The target is a SnoaL-like domain protein from Stappiaceae. Its binding site combines helical surfaces, bearing both hydrophobic and polar side chains, with neighboring loops and the C-terminal tail.

Target sequence: MSTKYSKNLQTWLDMLEEGKDLSKLSAQIAQDCVFYSPVLHTPQKGQQLTTMYLYGASQVLGVNKSFKYIRILDCEENAVLEFETEIDGIIVNGIDMIHWNEEGLIDDFKVMLRPLKAMTIVQTKMAELLETIKTPAKISG

The starting design is a helical minibinder of 67 residues: SPEEDRERAEFIKLAISFFMGYRRQADSEEAKQEAEERMEQLIEQLEEINPEDAEIAQERLDELRAQ

The two are predicted to dock like this:
């Protein structure tokens, strides 16, 4: 099997090809990971916060099956993965900036998006997703 | 700072709610158990910032487990 990228980055990419699974995603993330949301001011700390966001975001960004990484910079313990997708006619362009610790676990993950409309639609769709998960029984009752 | 702590606590509570919803919809005992363990870690983290909110979250988890 031929691989173009470092081991850690290839593991990340292989998981995306297989479909993001909650358990496989969290297994790549350090307990002390710091996560930088594209919309929140405060960095968030913890494996589970990072897992939640990345799992939810994968559903939002993949809704039209148009998500793709369009430029990848692989620099040992660091990678920058530029992506593009479409949501409701809006082109979302962003980057995942990832650092891996000595154990090969993600300990720093930053997401940045452009343009402003892309940030807005992603924020809206994330909020909608979370409301659907939190209260499906309320609608039926 | 207090403002940063508040934003962190809100995001932790959001994550607890997310995994609680995931657990309710899970179709295997393994997936349910994983979601509960993730919520336990988040509740521990929340306790360091807002113990009252952490107690509420723990009660919700305990109720969910009893179902």
């Amino acid at each position: 099997m031929s691989t173009k990228y470092s081991k850690n980055l290839q593991t990340w990419l292989d998981m995306l090809e297989e479909g993001k699974d909650l358990s496989k995603l969290s297994a790549q993330i350090a307990q002390d990971c710091v996560f930088y949301s594209p919309v929140l001011h405060t960095p968030q700390k913890g494996q589970q916060l990072t897992t939640m966001y990345l799992y939810g975001a994968s559903q939002v960004l993949g809704v039209n099956k148009s998500f793709k990484y369009i430029r990848i910079l692989d620099c040992e313990e660091n990678a920058v993965l530029e992506f593009e997708t479409e949501i409701d006619g809006i082109i979302v362009n962003g980057i995942d900036m990832i650092h891996w610790n000595e154990e090969g676990l993600i300990d720093d993950f930053k997401v940045m998006l452009r343009p402003l409309k892309a940030m807005t639609i992603v924020q809206t769709k994330m909020a909608e997703l979370l409301e659907t998960i939190k209260t499906p029984a309320k609608i039926s009752g | 700072s207090p403002e940063e702590d508040r934003e962190r606590a809100e995001f932790i509570k959001l994550a607890i709610s997310f995994f609680m919803g995931y657990r309710r919809q899970a179709d295997s005992e393994e997936a349910k158990q994983e979601a509960e363990e993730r919520m336990e870690q988040l509740i521990e983290q929340l306790e360091e910032i807002n113990p009252e909110d952490a107690e509420i979250a723990q009660e919700r988890l305990d109720e969910l487990r009893a179902q």

All structures and binding outcomes here are computed predictions, not laboratory measurements. Each variant is made from the working design, the best so far, and compared with it.

## E7R

Is E7R expected to increase the binder's affinity? No, a large decrease is expected. In binder helix 1, E7 packs against target T42 and hydrogen-bonds with it, including its backbone. Arginine reverses the charge and cannot accept hydrogen bonds as glutamate does, which may explain why no reliable binding arrangement emerges.

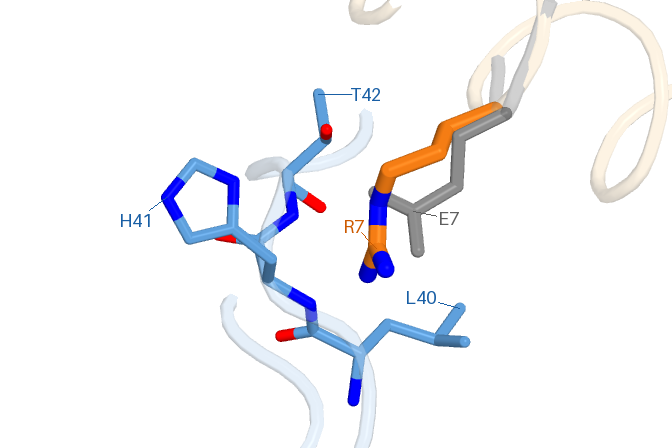
E7R on the earlier pose, with the old side chain gray, the new one orange and target L40, H41 and T42 blue. Dashes in these pictures mark polar contacts in a single prediction; the text counts only contacts that most of the models share.

## Q25W

Does Q25W loosen the binder's hold? Yes, the predicted hold is much weaker. Q25, in binder helix 1, has no lasting target contact, and the tryptophan variant cannot be placed with confidence. The contacts do not explain this loss.

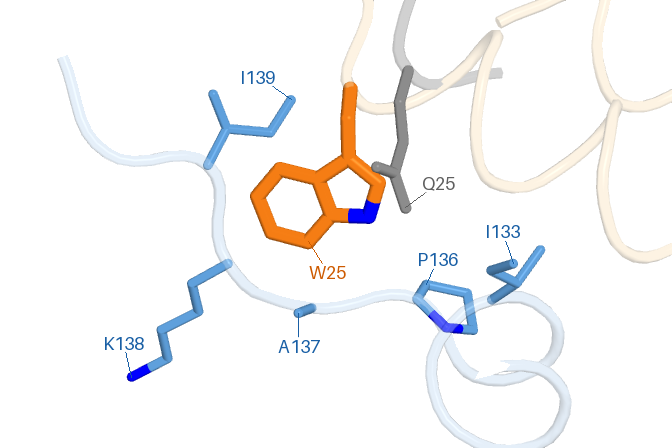
Q25W with target I133 and P136 through I139.

## A15L and Q45V

Does the variant with A15L and Q45V outperform the working design? No, its modelled binding is far worse, with no dependable placement. Binder A15 in helix 1 rests against target M52, while Q45 in helix 2 hydrogen-bonds to the backbone of target K45. Leucine adds bulk and valine's side chain cannot form that bond, so either could be responsible.

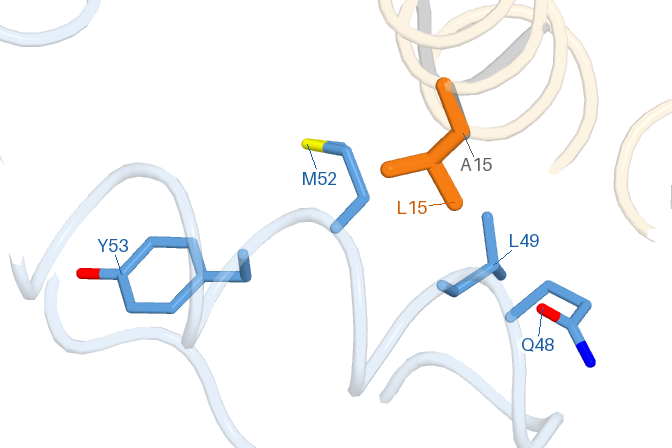
A15L on the earlier pose, with target Q48, L49, M52 and Y53.

## E34R

How does E34R affect binding? Very negatively, in the prediction. E34, in binder helix 2, hydrogen-bonds to target S23. A long, positive side chain seems ill suited here, and the variant finds no convincing pose.

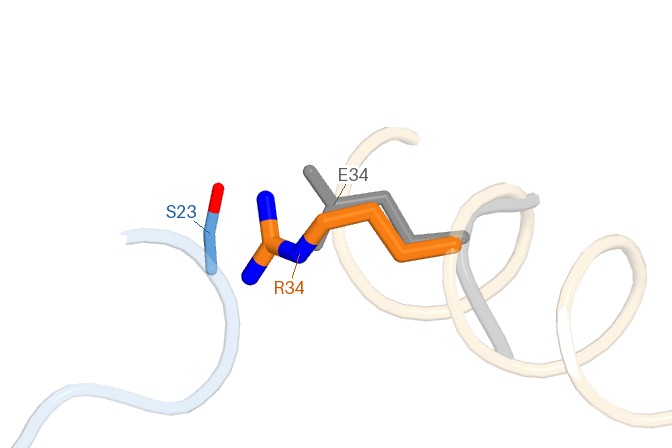
E34R on the earlier pose, with target S23.

## I12V and F18Y

Are I12V and F18Y together a gain, a loss or neutral? A large predicted loss. In binder helix 1, I12 touches target L49, and F18 lies against target M52, Y55 and I133. Trimming the first or adding a hydroxyl to the second could disturb hydrophobic packing, but the pose is uncertain and neither mutation is isolated.

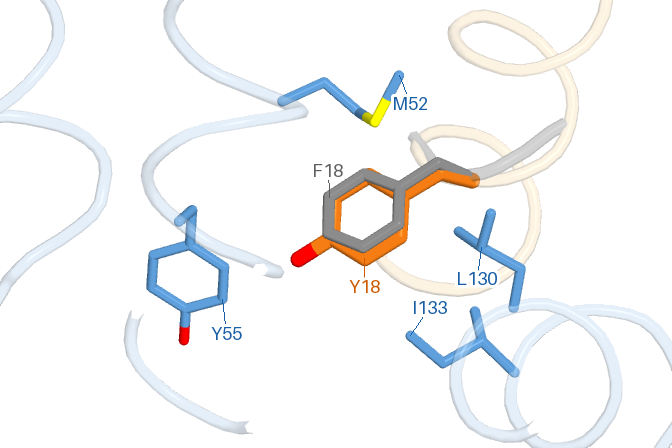
F18Y on the earlier pose, with target M52, Y55, L130 and I133.

## F19W and E34R

Would F19W with E34R leave binding unaffected? No, computed binding drops steeply, leaving no trustworthy pose. F19, in binder helix 1, sits against target L22, Q48 and M52. Tryptophan might crowd them, but E34R is damaging alone, so F19W cannot be judged.

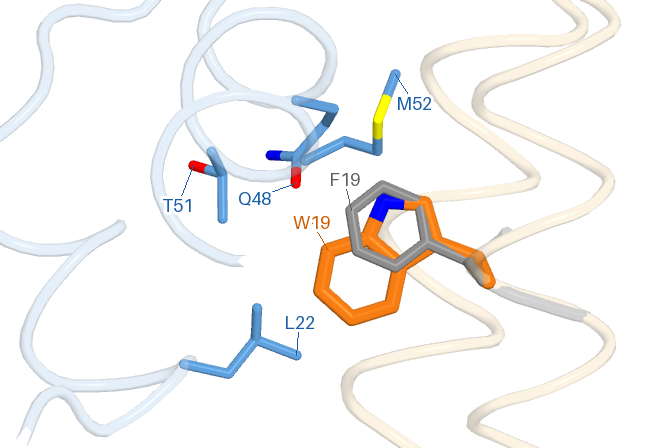
F19W on the earlier pose, with target L22, Q48, T51 and M52.

## E7Q

Is E7Q expected to raise affinity? No, a sharp fall is expected. Glutamine keeps the size of binder E7 and can still hydrogen-bond, yet the complex becomes uncertain. This suggests that the negative charge matters beside target T42.

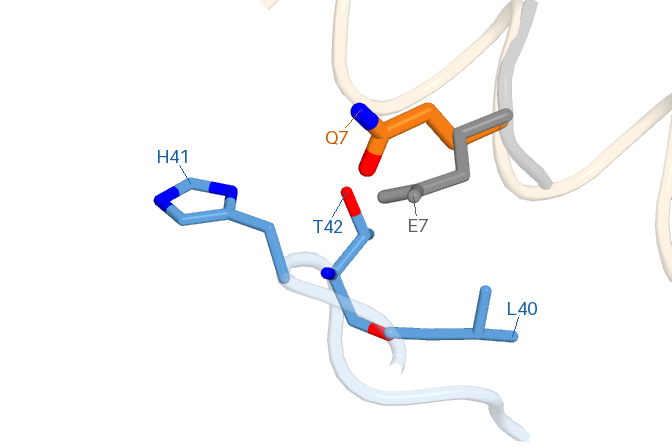
E7Q on the earlier pose, with target L40, H41 and T42.

## A15L

Does A15L alone weaken the hold? Yes, the modelled hold is greatly reduced, with no reliable placement. The space between binder position 15 and target M52 is probably too tight for leucine. This could account for the earlier loss alongside Q45V.

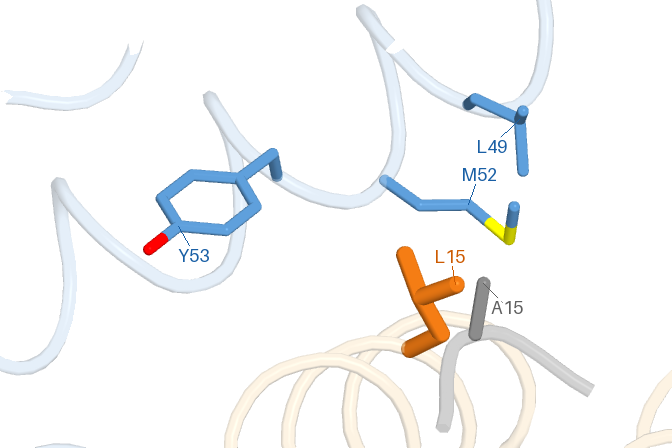
A15L with target L49, M52 and Y53.

## F18R

Does F18R bind better than the working design? No, it is predicted to do far worse. Binder position 18 gives up target M52, Y55 and I133 for L22. The binder shifts, its E4 reaching target L40 and H41 while its E7 loses contacts with T42. The hydrophobic patch appears to suit a charged group poorly.

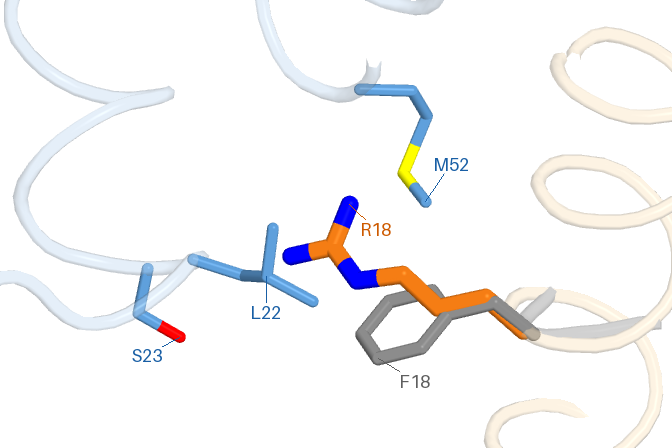
F18R with target L22, S23 and M52, the old binder overlaid on the new pose.

## F11W and A15Q

What do F11W and A15Q do to binding? They severely reduce it in the prediction, leaving the pose unresolved. F11, in binder helix 1, nestles among target L40, Q44, L49, M52 and Y53, one turn from A15. Both replacements are larger, so crowding is plausible at either position.

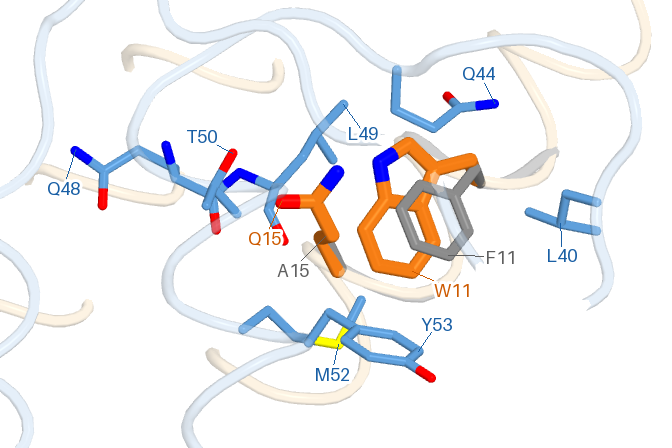
F11W and A15Q on the earlier pose, with target L40, Q44, L49, M52 and Y53.

## F19Y and R38Q

Do F19Y and R38Q amount to a gain, a loss or neither? A predicted gain, and this variant replaces the start as the working design. Binder Y19 keeps its packing with target L22 and Q48, while its hydroxyl bonds to the Q48 backbone. In helix 2, Q38 retains arginine's hydrogen bond to target Q48 but not to S26.

Elsewhere, binder R8 bonds to the backbone of target K45, and L14 gains packing while F11 and I12 lose some. Tyrosine's new bond may help, but neither mutation can be credited alone.

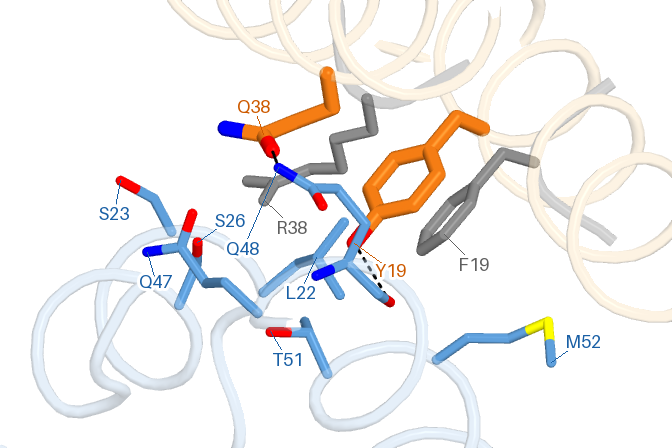
F19Y and R38Q with target L22, S26, Q48 and M52.

## F18L

Would F18L leave binding unchanged? Yes, essentially, in the prediction, so it is not adopted. Binder L18 keeps target M52 and Y55 and adds G56, but loses L22 and I133. The binder shifts, bringing its E3 to target H41 and breaking its R8 bond to target K45. Leucine's hydrophobicity probably preserves enough packing.

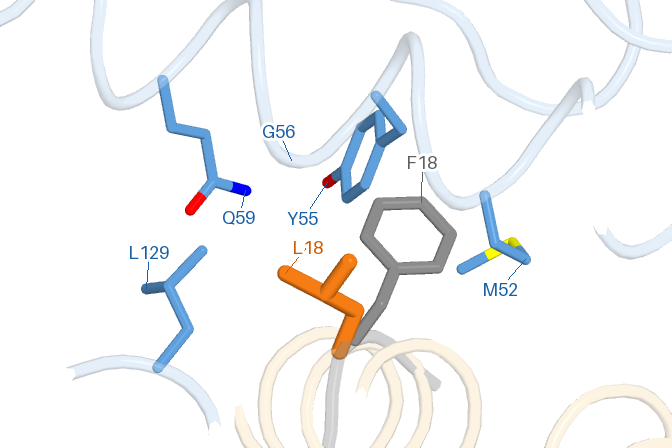
F18L with target M52, Y55 and G56, the old binder overlaid on the new pose.

## F18W

Is F18W expected to increase affinity? Yes, an increase is expected, and it joins the working design. Binder W18 retains target L22, M52, Y55 and I133 and also reaches L130, so the larger ring seems to cover the hydrophobic patch more fully. Binder A15 and Y19 gain contact with target M52, while L14 loses M52 and I133.

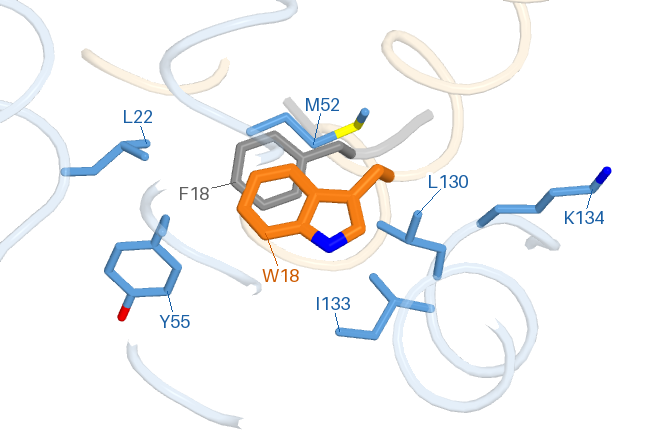
F18W with target L22, M52, Y55, L130 and I133.

## E34I

Does E34I reduce the hold on the target? No, the computed hold becomes firmer, and the mutation is kept. Binder E34 by now touches target L22 and S23 and hydrogen-bonds to S26. Isoleucine keeps the packing without the bond, and binder Q38 gains a bond to target Q47. Given arginine's earlier result, a compact nonpolar group seems a better neighbor for L22.

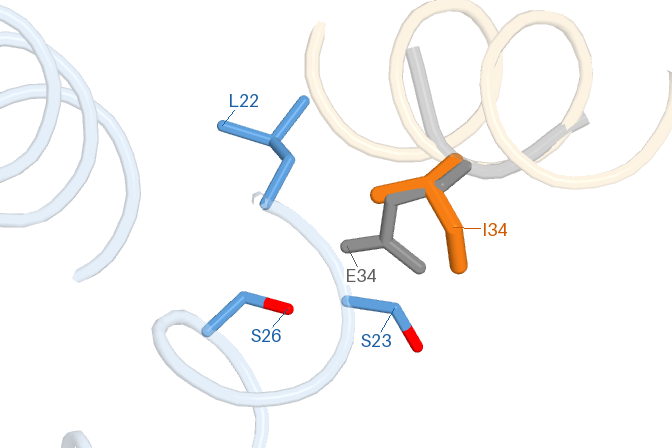
E34I with target L22, S23 and S26.

## R24K and L42G

Does the variant with R24K and L42G outperform the working design? No, its predicted binding is far poorer, in a different pose. In binder helix 1, R24 only grazes target T135, whereas K24 meets A137 and bonds to S140. In helix 2, L42 leans on target Q48, whereas G42 merely brushes M52. Glycine removes packing and tends to destabilize helices, making it the likelier, though unproven, cause.

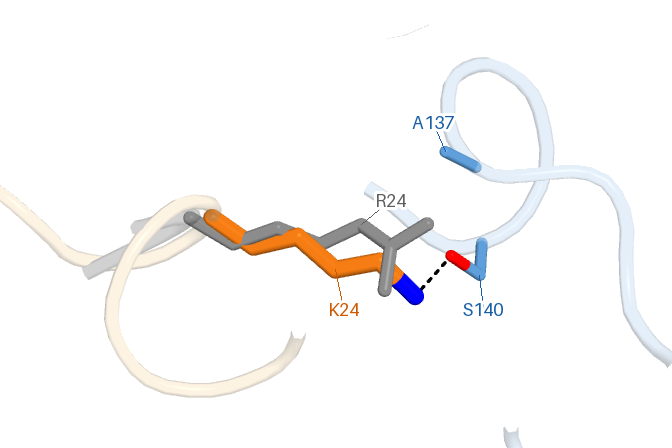
R24K with target A137 and S140, the old binder overlaid on the new pose.

## R24Y

How is binding affected by R24Y? Hardly at all, as modelled, so R24 stays. Binder position 24 loses its marginal contact with target T135, and tyrosine finds no steady partner, suggesting that this position contributes little.

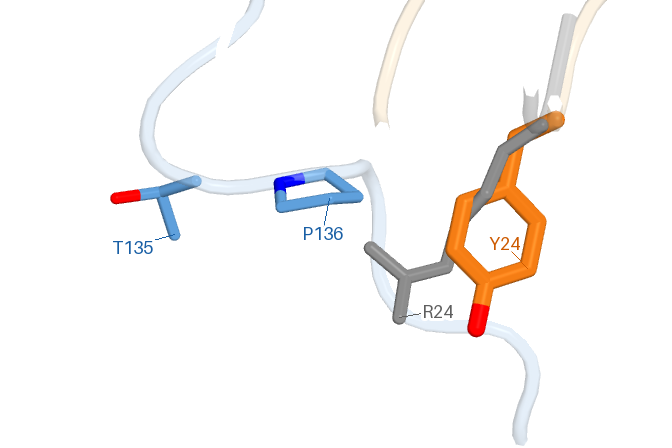
R24Y with target T135 and P136.

## R60M

Is R60M a gain, a loss or neutral? Neutral in the prediction, and it is not kept. In binder helix 3, methionine trades arginine's contact with target A137 for T135, P136 and I139. The target's tail may be too flexible to reward this packing.

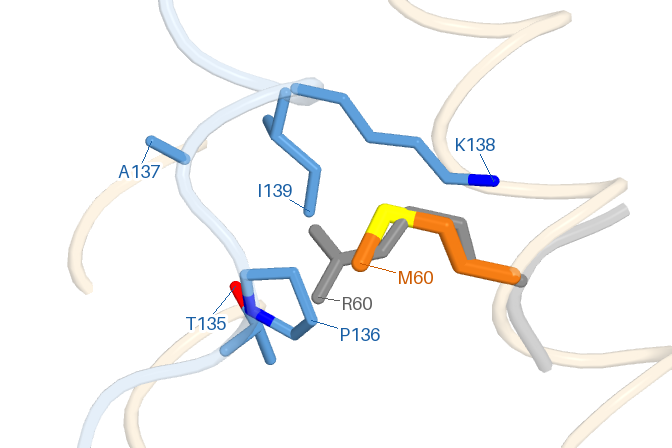
R60M with target T135 through I139.

## E7M

Would E7M leave binding unaffected? No, predicted binding falls sharply. Binder position 7 loses its hydrogen bond to target T42 and, in a different pose, lies against L40, Q123, M126, A127 and L130. Together with E7R and E7Q, this suggests that glutamate helps set the binder's orientation.

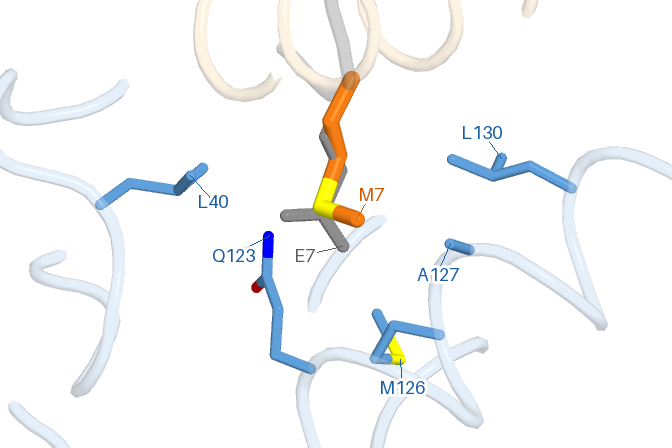
E7M with target L40, Q123, M126, A127 and L130, the old binder overlaid on the new pose.

## The final design

The best design carries F18W, F19Y, E34I and R38Q. It is predicted to bind far better than the start, with a confidently modelled interface.

Final sequence: SPEEDRERAEFIKLAISWYMGYRRQADSEEAKQIAEEQMEQLIEQLEEINPEDAEIAQERLDELRAQ

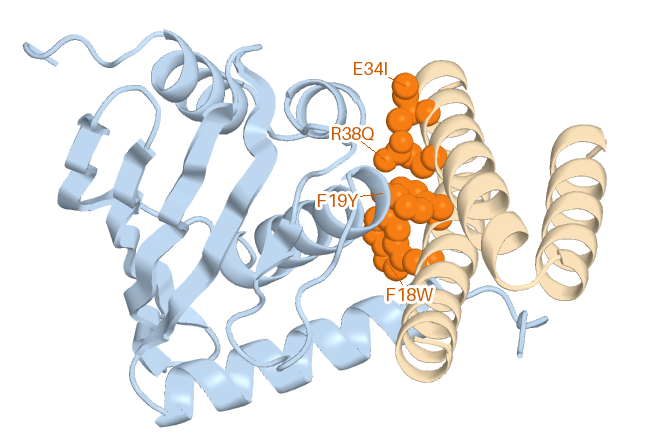
The final complex, with the target pale blue, the binder pale orange and side chains that differ from the start as orange spheres.

## What this target wants

The predictions favor a hydrophobic face on binder helix 1: tryptophan at 18 against target M52, Y55 and L130, a small alanine at 15 against L49 and M52, and F11 beside L49, although position 11 is never changed alone. Nearby, they favor glutamate at 7, bonded to target T42.

They also favor binder Y19 and Q38, tested only as a pair, which pack around target Q48 and hydrogen-bond to that helix. At binder position 34, they prefer nonpolar isoleucine beside target L22. Single mutations at binder positions 24 and 60, facing the tail, bring no predicted benefit.

The changes to avoid in the binder, on these predictions, are replacing E7, enlarging A15, putting arginine at 18 or 34, placing tryptophan at 25 and, less certainly, reducing L42 to glycine.